An arginine on one helix of the target, a DUF302 domain-containing protein from Cytophagales, meets the starting binder with a salt bridge, a hydrogen bond and side-chain packing all at once. The binder is a 75-residue minibinder, and every edit is made to it. All structures and binding changes here come from computation, not from laboratory measurement.

Target: MTFYSRKLKMPFEEVLNKVIQNLTQQGFTVIHMLDLRDIFQNRPGVELRNYKILGVYNPGLAYRAITLAPHIGIMLPCNVVIQESENGEVDISAINPLETIAPDQQTPALEDIAQETGIRLRASVDFIARASRQPGLAGSTIP

Starting binder, the first running best: SRVTAAELRRAIRRARRAGRLDLPIPRLDEVFDDDEVDLDELFEEMVEFYTPNEGDEGPAIAREVLRILEEELAQ

Structure prediction before any mutation:
Amino acid sequence: MTFYSRKLKMPFEEVLNKVIQNLTQQGFTVIHMLDLRDIFQNRPGVELRNYKILGVYNPGLAYRAITLAPHIGIMLPCNVVIQESENGEVDISAINPLETIAPDQQTPALEDIAQETGIRLRASVDFIARASRQPGLAGSTIP
Amino acid sequence: SRVTAAELRRAIRRARRAGRLDLPIPRLDEVFDDDEVDLDELFEEMVEFYTPNEGDEGPAIAREVLRILEEELAQ
Repeated sequence: MTFYSRKLKMPFEEVLNKVIQNLTQQGFTVIHMLDLRDIFQNRPGVELRNYKILGVYNPGLAYRAITLAPHIGIMLPCNVVIQESENGEVDISAINPLETIAPDQQTPALEDIAQETGIRLRASVDFIARASRQPGLAGSTIP
Repeated sequence: SRVTAAELRRAIRRARRAGRLDLPIPRLDEVFDDDEVDLDELFEEMVEFYTPNEGDEGPAIAREVLRILEEELAQ
């Protein structure tokens, strides 16, 4: 799987604010936001549902990654996409960094960084909606 | 007790490879390999880290994570 995703019945701006809060709580910095609908609405005949791309990174994990693999910067920052789906729901998706490293280039130290980054990205996406509606703590990750 | 960050990272990696751990671990983004990590302090940080998402179950989850890590550290 190359990315994590979640669909929510929640207003777009509320989802955006919550995902930024979750990313910050997980140690990420949001360093840019691209608003593709705004960018494309300047072109006649082009319409797009709300679509934003956040660029995020964790400074400490990124520093370690760059030290171990100087060209890893082409994979930084990580993208998180927030978009309206056809039925009015909001879709949030984030890269799985471990799958961006070629298997023959993966070292234990890079694996550690990619795993931690990916787990934090998934947590940031998964816990936007209140977990009180019984999401699966029940053994989905820890026995 | 105290371990080096390198030892802790190895324990975390082993637990994740075994499918026993799929939760974030605080402190890993802030320490160098030869720094020491106090496991009692790590436990308290995990409680704070997990509670926003897990509510009242945060401490129990942190305790289970610590138990898993201690088992791996003993190997």

## Design 1: P24G

Q: Binder loop residue Pro24 rests against the target's Ile119 and Arg120. Is P24G an upgrade or a downgrade?

A: A predicted downgrade. Glycine only grazes that helix, and binder Arg17 loses its salt bridge to target Glu111, although some packing appears elsewhere. In this background, proline's ring probably helps seat the loop.

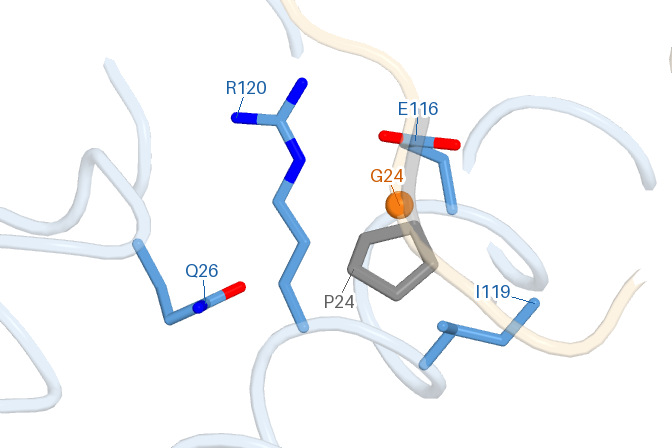
P24G near target Glu116, Ile119 and Arg120, with the old side chain gray, the new one orange and target residues blue. Each close-up shows one of several predicted models, with close polar atoms joined by dashes; some don't hold up in repeat predictions, and the text doesn't count them.

## Design 2: E57Y

Q: Glu57, on the binder's third helix, brushes target Leu137. Does the E57Y variant hold on as well as before?

A: No, it is predicted to hold on far less well. It cannot be placed reliably, which so faint an original contact does not explain.

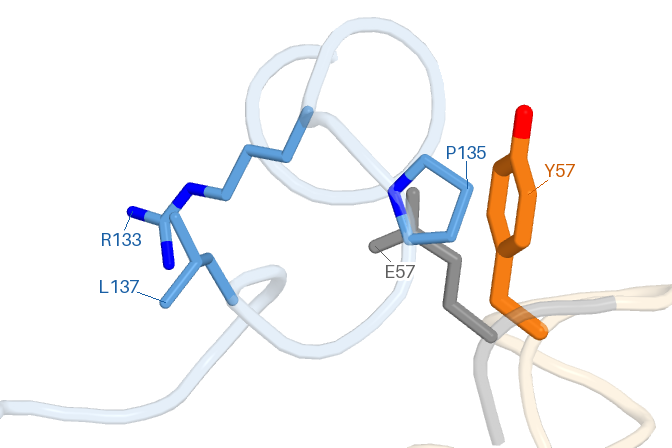
E57Y with target Arg133, Pro135 and Leu137.

## Design 3: L21F

Q: Binder loop residue Leu21 has no lasting target contact. How does L21F affect affinity?

A: Predicted affinity drops sharply, and the binding position becomes uncertain. The contacts offer no reason, though a bulkier ring might distort the loop.

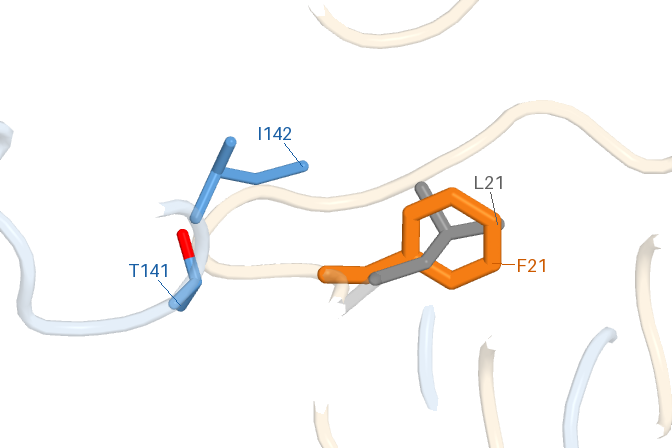
L21F laid onto the earlier pose, with target Thr141 and Ile142.

## Design 4: N53F

Q: Asn53, on the binder's second helix, lies against target Phe127. Does N53F weaken binding?

A: Yes, in the prediction it does. The ring keeps that contact and reaches target Asn22 and Gln25, but binder Phe49 loses its backbone hydrogen bond to Gln25. Added packing may not repay that loss.

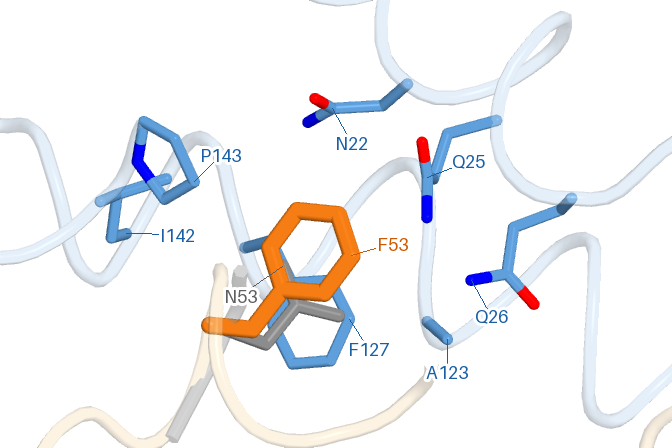
N53F with target Asn22, Gln25 and Phe127.

## Design 5: R9Y, D29Y, N53Y

Q: On the binder, first-helix Arg9 touches the target's like-charged Arg64, and Asn53 touches its Phe127. Binder loop residue Asp29 engages target Asn58, Leu61 and Arg120. Is R9Y with D29Y and N53Y an upgrade?

A: No, a large predicted downgrade, with no dependable placement. Losing aspartate's polar bonds is a plausible cause, but the edits cannot be separated.

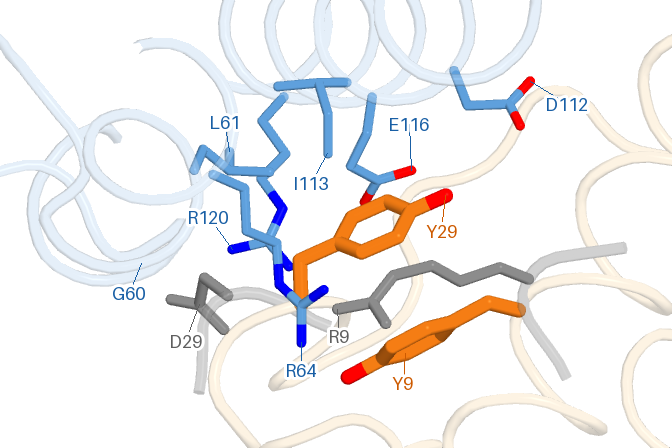
D29Y and R9Y with target Leu61, Arg64 and Arg120.

## Design 6: R16F

Q: Arg16, on the binder's first helix, forms a salt bridge with target Glu116 and leans on neighbouring Ile119. Is R16F an upgrade or a downgrade?

A: A steep computed downgrade. No clear binding arrangement emerges, probably because phenylalanine offers the acidic glutamate no charge partner.

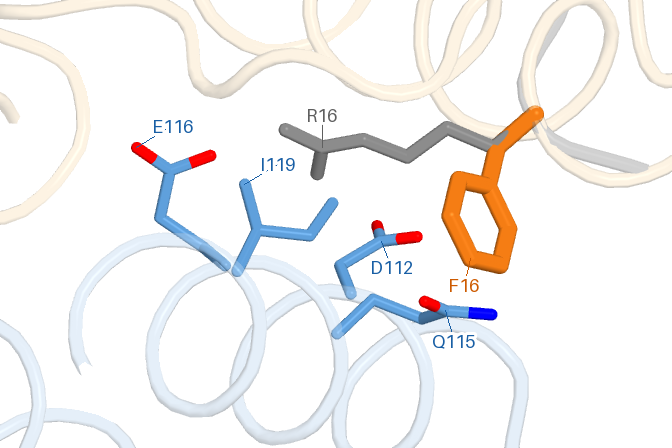
R16F laid onto the earlier pose, with target Glu116 and Ile119.

## Design 7: L28F

Q: Binder loop residue Leu28 sits against target Glu116. Does the L28F variant still hold on as well?

A: No, its modelled hold is weaker. The ring additionally touches target Leu61, Asp112 and Ile113, but may crowd acidic groups that prefer water or a positive partner.

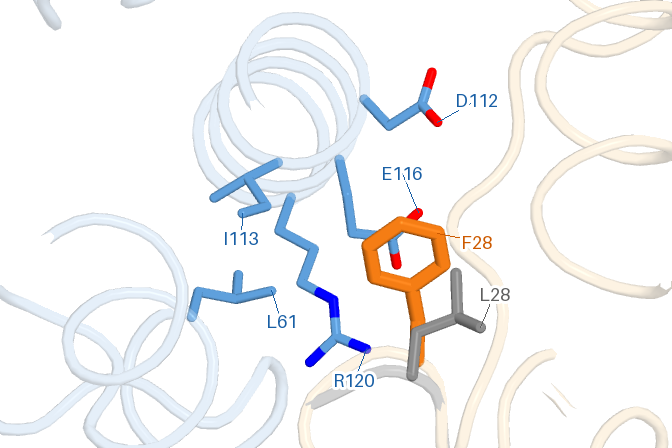
L28F with target Leu61, Asp112, Ile113 and Glu116.

## Design 8: D29K

Q: Binder Asp29 forms a salt bridge with the target's Arg120, hydrogen-bonds to its Asn58 and touches its Leu61. What does D29K do to affinity?

A: Computed affinity falls greatly, leaving the binder's position unresolved. Reversing the charge likely turns attraction to the arginine into repulsion.

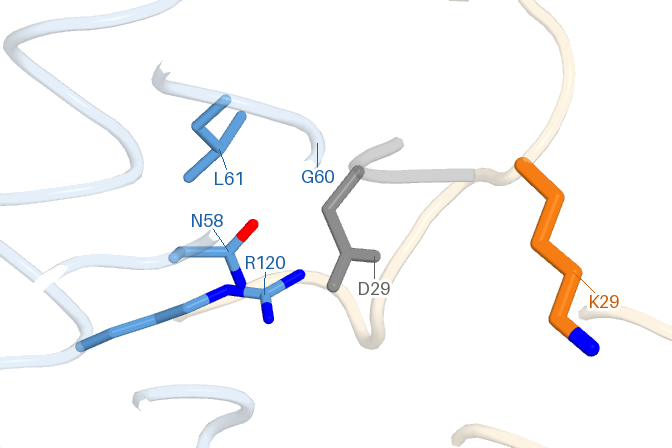
D29K laid onto the earlier pose, with target Asn58, Leu61 and Arg120.

## Design 9: R13K

Q: Arg13, on the binder's first helix, lies across target Pro108, Glu111 and Asp112, forming a salt bridge with the last. Does R13K weaken binding?

A: Yes, predicted binding is much weaker, with no trustworthy placement. Lysine keeps the charge, so arginine's reach and flat, hydrogen-bonding guanidinium group probably matter.

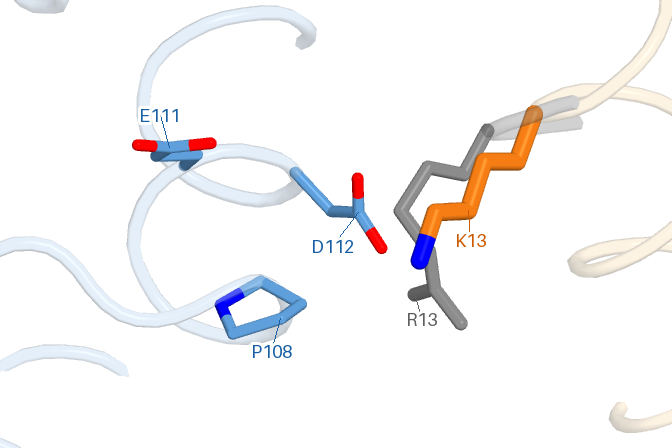
R13K with target Pro108, Glu111 and Asp112.

## Design 10: E57A, I61V, E64L

Q: On the binder's third helix, Glu57 skims target Leu137, while Ile61 and Glu64 lack consistent target contacts. Is E57A with I61V and E64L an upgrade?

A: No, a major predicted downgrade. The complex is poorly defined, and the sparse original contacts do not reveal why.

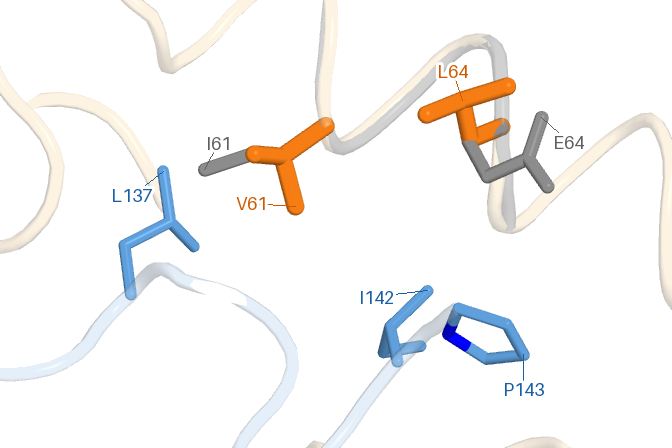
E64L and I61V laid onto the earlier pose, with target Leu137, Ile142 and Pro143.

## Design 11: R16K, E54Q

Q: Binder Arg16 pairs with target Glu116, and Glu54, on the binder's second helix, grazes target Phe127. Is R16K with E54Q an upgrade or a downgrade?

A: A large downgrade is predicted, with no settled arrangement. Lysine may substitute poorly for arginine here too, though E54Q could contribute.

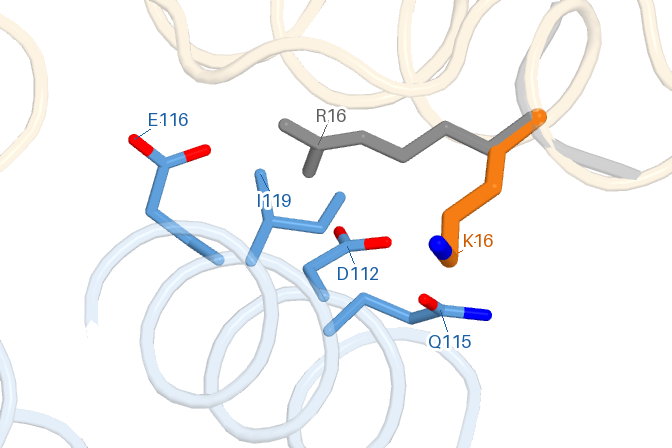
R16K laid onto the earlier pose, with target Glu116 and Ile119.

## Design 12: E54Y

Q: Binder Glu54 only just reaches target Phe127. Does the E54Y variant hold on as well as before?

A: Yes, and even better in the prediction, so it becomes the running best. Tyrosine settles against Phe127, the binder shifts, and its Pro52 meets target Gln25. An aromatic partner likely suits that nonpolar ring better than a carboxylate does.

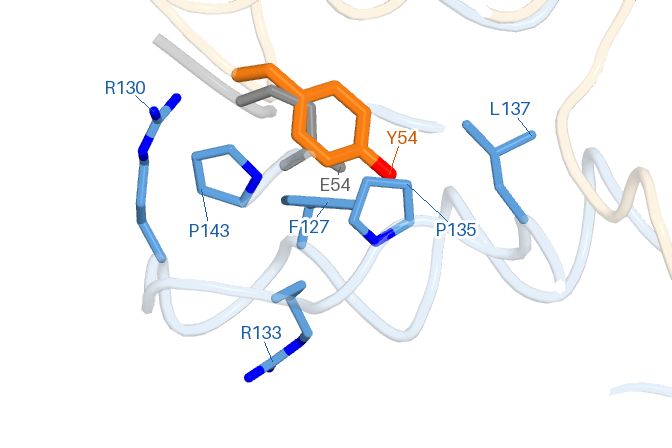
E54Y with target Phe127, Arg130 and Arg133.

## Design 13: R13Q, D33F

Q: Binder Arg13 pairs with target Asp112, and binder loop residue Asp33 brushes target Arg64. How do R13Q and D33F together affect affinity?

A: Predicted affinity falls far below that of the running best. Glutamine hydrogen-bonds to target Asp112 and the Pro108 backbone but cannot form a salt bridge, while phenylalanine finds no stable target contact. The missing bridge may be responsible, though neither edit is isolated.

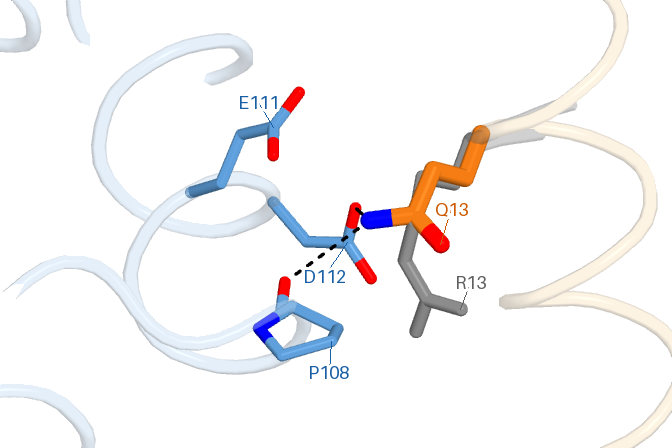
R13Q with target Pro108, Glu111 and Asp112.

## Design 14: P52E, E57Q, V65Y

Q: The binder's second-helix Pro52 touches target Gln25. On its third helix, Val65 touches target Leu137 and Glu57 now lacks a regular contact. Do P52E, E57Q and V65Y weaken binding?

A: Yes, modelled binding suffers greatly, and placement is unreliable. New charge or bulk may spoil compact packing, but no single edit can be blamed.

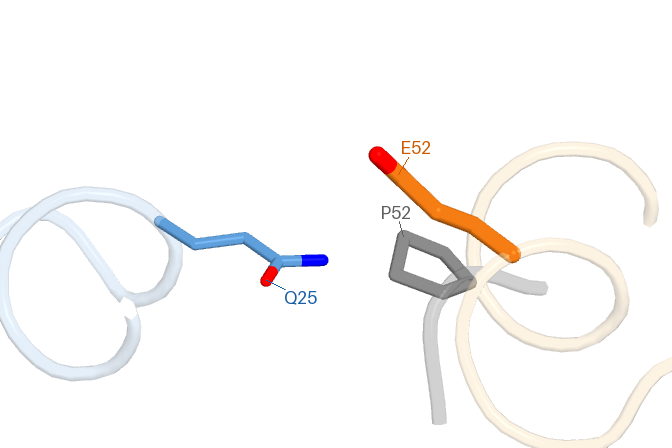
P52E with target Gln25.

## Design 15: V31A, F43L

Q: Binder loop residue Val31 skims target Arg64, and Phe43, on the binder's second helix, has no persistent target contact. Is V31A with F43L an upgrade?

A: Yes, a predicted upgrade, and both join E54Y in the running best. Neither side chain gains contacts, but binder Leu28 makes a backbone hydrogen bond to target Arg64, and binder Glu30 meets target Gly60. Binder Arg9 and Asp29 lose some packing. The smaller side chains may act indirectly, letting the loop resettle.

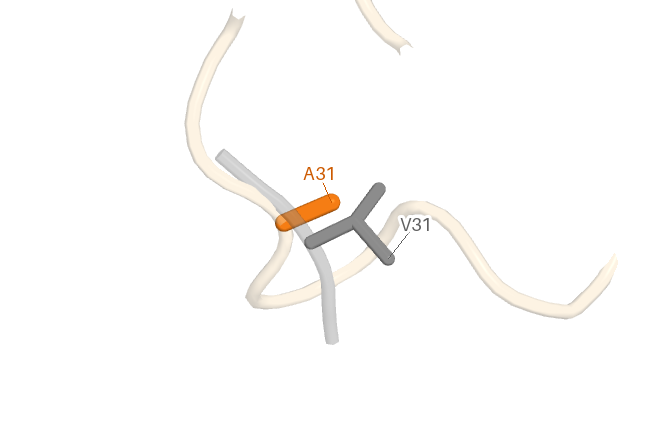
V31A, with no target residue near enough to draw.

## Design 16: P24G, F32D, F49W

Q: In the binder's loop, Pro24 touches target Ile119 and Arg120, while Phe32 lacks a lasting contact. Its second-helix Phe49 touches target Gln26 and Arg120, with a backbone hydrogen bond to Gln25. Is P24G with F32D and F49W an upgrade or a downgrade?

A: A computed upgrade, and all three enter the running best. Tryptophan keeps the packing, glycine makes only glancing contact, and aspartate has no steady partner. The backbone hydrogen bonds to target Gln25 and Arg64 disappear, so the contacts do not explain the gain. P24G alone fares worse in the starting binder, suggesting that other edits offset or alter its effect.

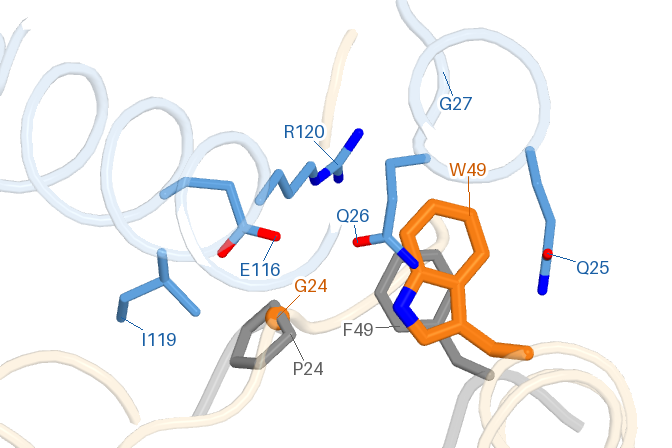
F49W and P24G with target Gln25, Gln26, Ile119 and Arg120.

## Design 17: R17Y, D22N, I25M

Q: The binder's first-helix Arg17 pairs with target Glu111. In its loop, Asp22 pairs with target Arg122 and contacts Gly136, while Ile25 makes backbone hydrogen bonds to target Glu116 and Arg120. With R17Y, D22N and I25M, does it hold on as well?

A: No, its predicted hold is far weaker, with no convincing placement. Removing the charges behind those salt bridges is a likely cause, though each edit's share is unknown.

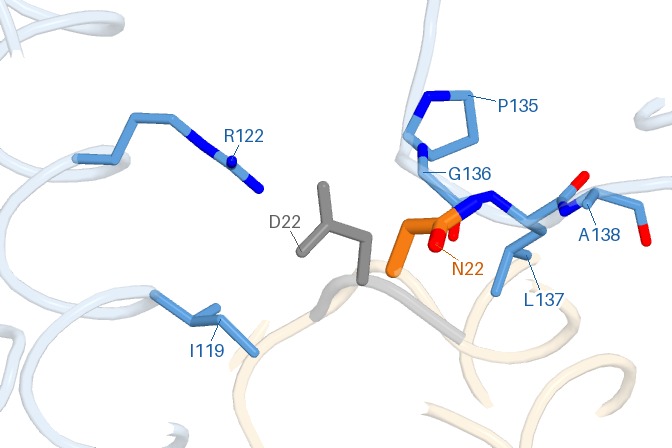
D22N laid onto the earlier pose, with target Arg122 and Gly136.

## What this target wants

The overall best is design 16, which carries P24G, V31A, F32D, F43L, F49W and E54Y. It is predicted to bind far better than the start, with a confidently modelled interface.

Its sequence: SRVTAAELRRAIRRARRAGRLDLGIPRLDEADDDDEVDLDELLEEMVEWYTPNYGDEGPAIAREVLRILEEELAQ

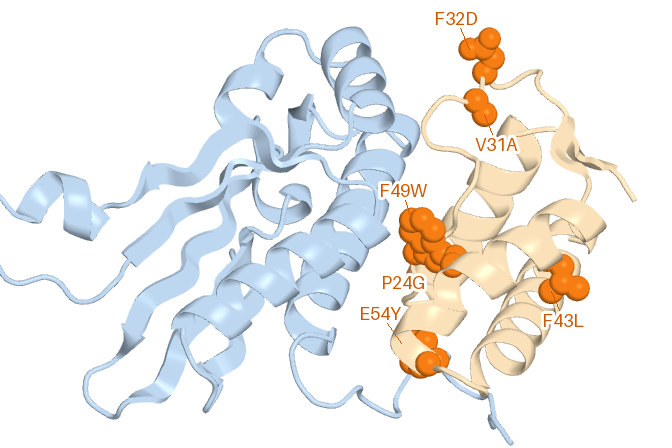
The final complex, with the target pale blue, the binder pale orange and side chains that differ from the start as orange spheres.

The predictions favor matched charges. Binder Arg13, Arg16 and Arg17 face target Asp112, Glu116 and Glu111, while binder Asp22 and Asp29 answer target Arg122 and Arg120. Single edits support the choices at binder positions 13, 16 and 29; the case for 17 and 22 rests on contacts and a combined change.

They also favor an aromatic side chain at binder position 54 against target Phe127, beside a small polar Asn53. Binder Trp49 and Pro52 cover target Gln26 and Gln25, and binder Val65 meets target Leu137. The retained edits other than E54Y are supported only as groups.

The predictions argue against removing or reversing the paired charges, replacing binder Arg13 even with lysine, and putting aromatic bulk at binder positions 21, 28, 53 or 57. Touching more of the target does not by itself improve predicted binding.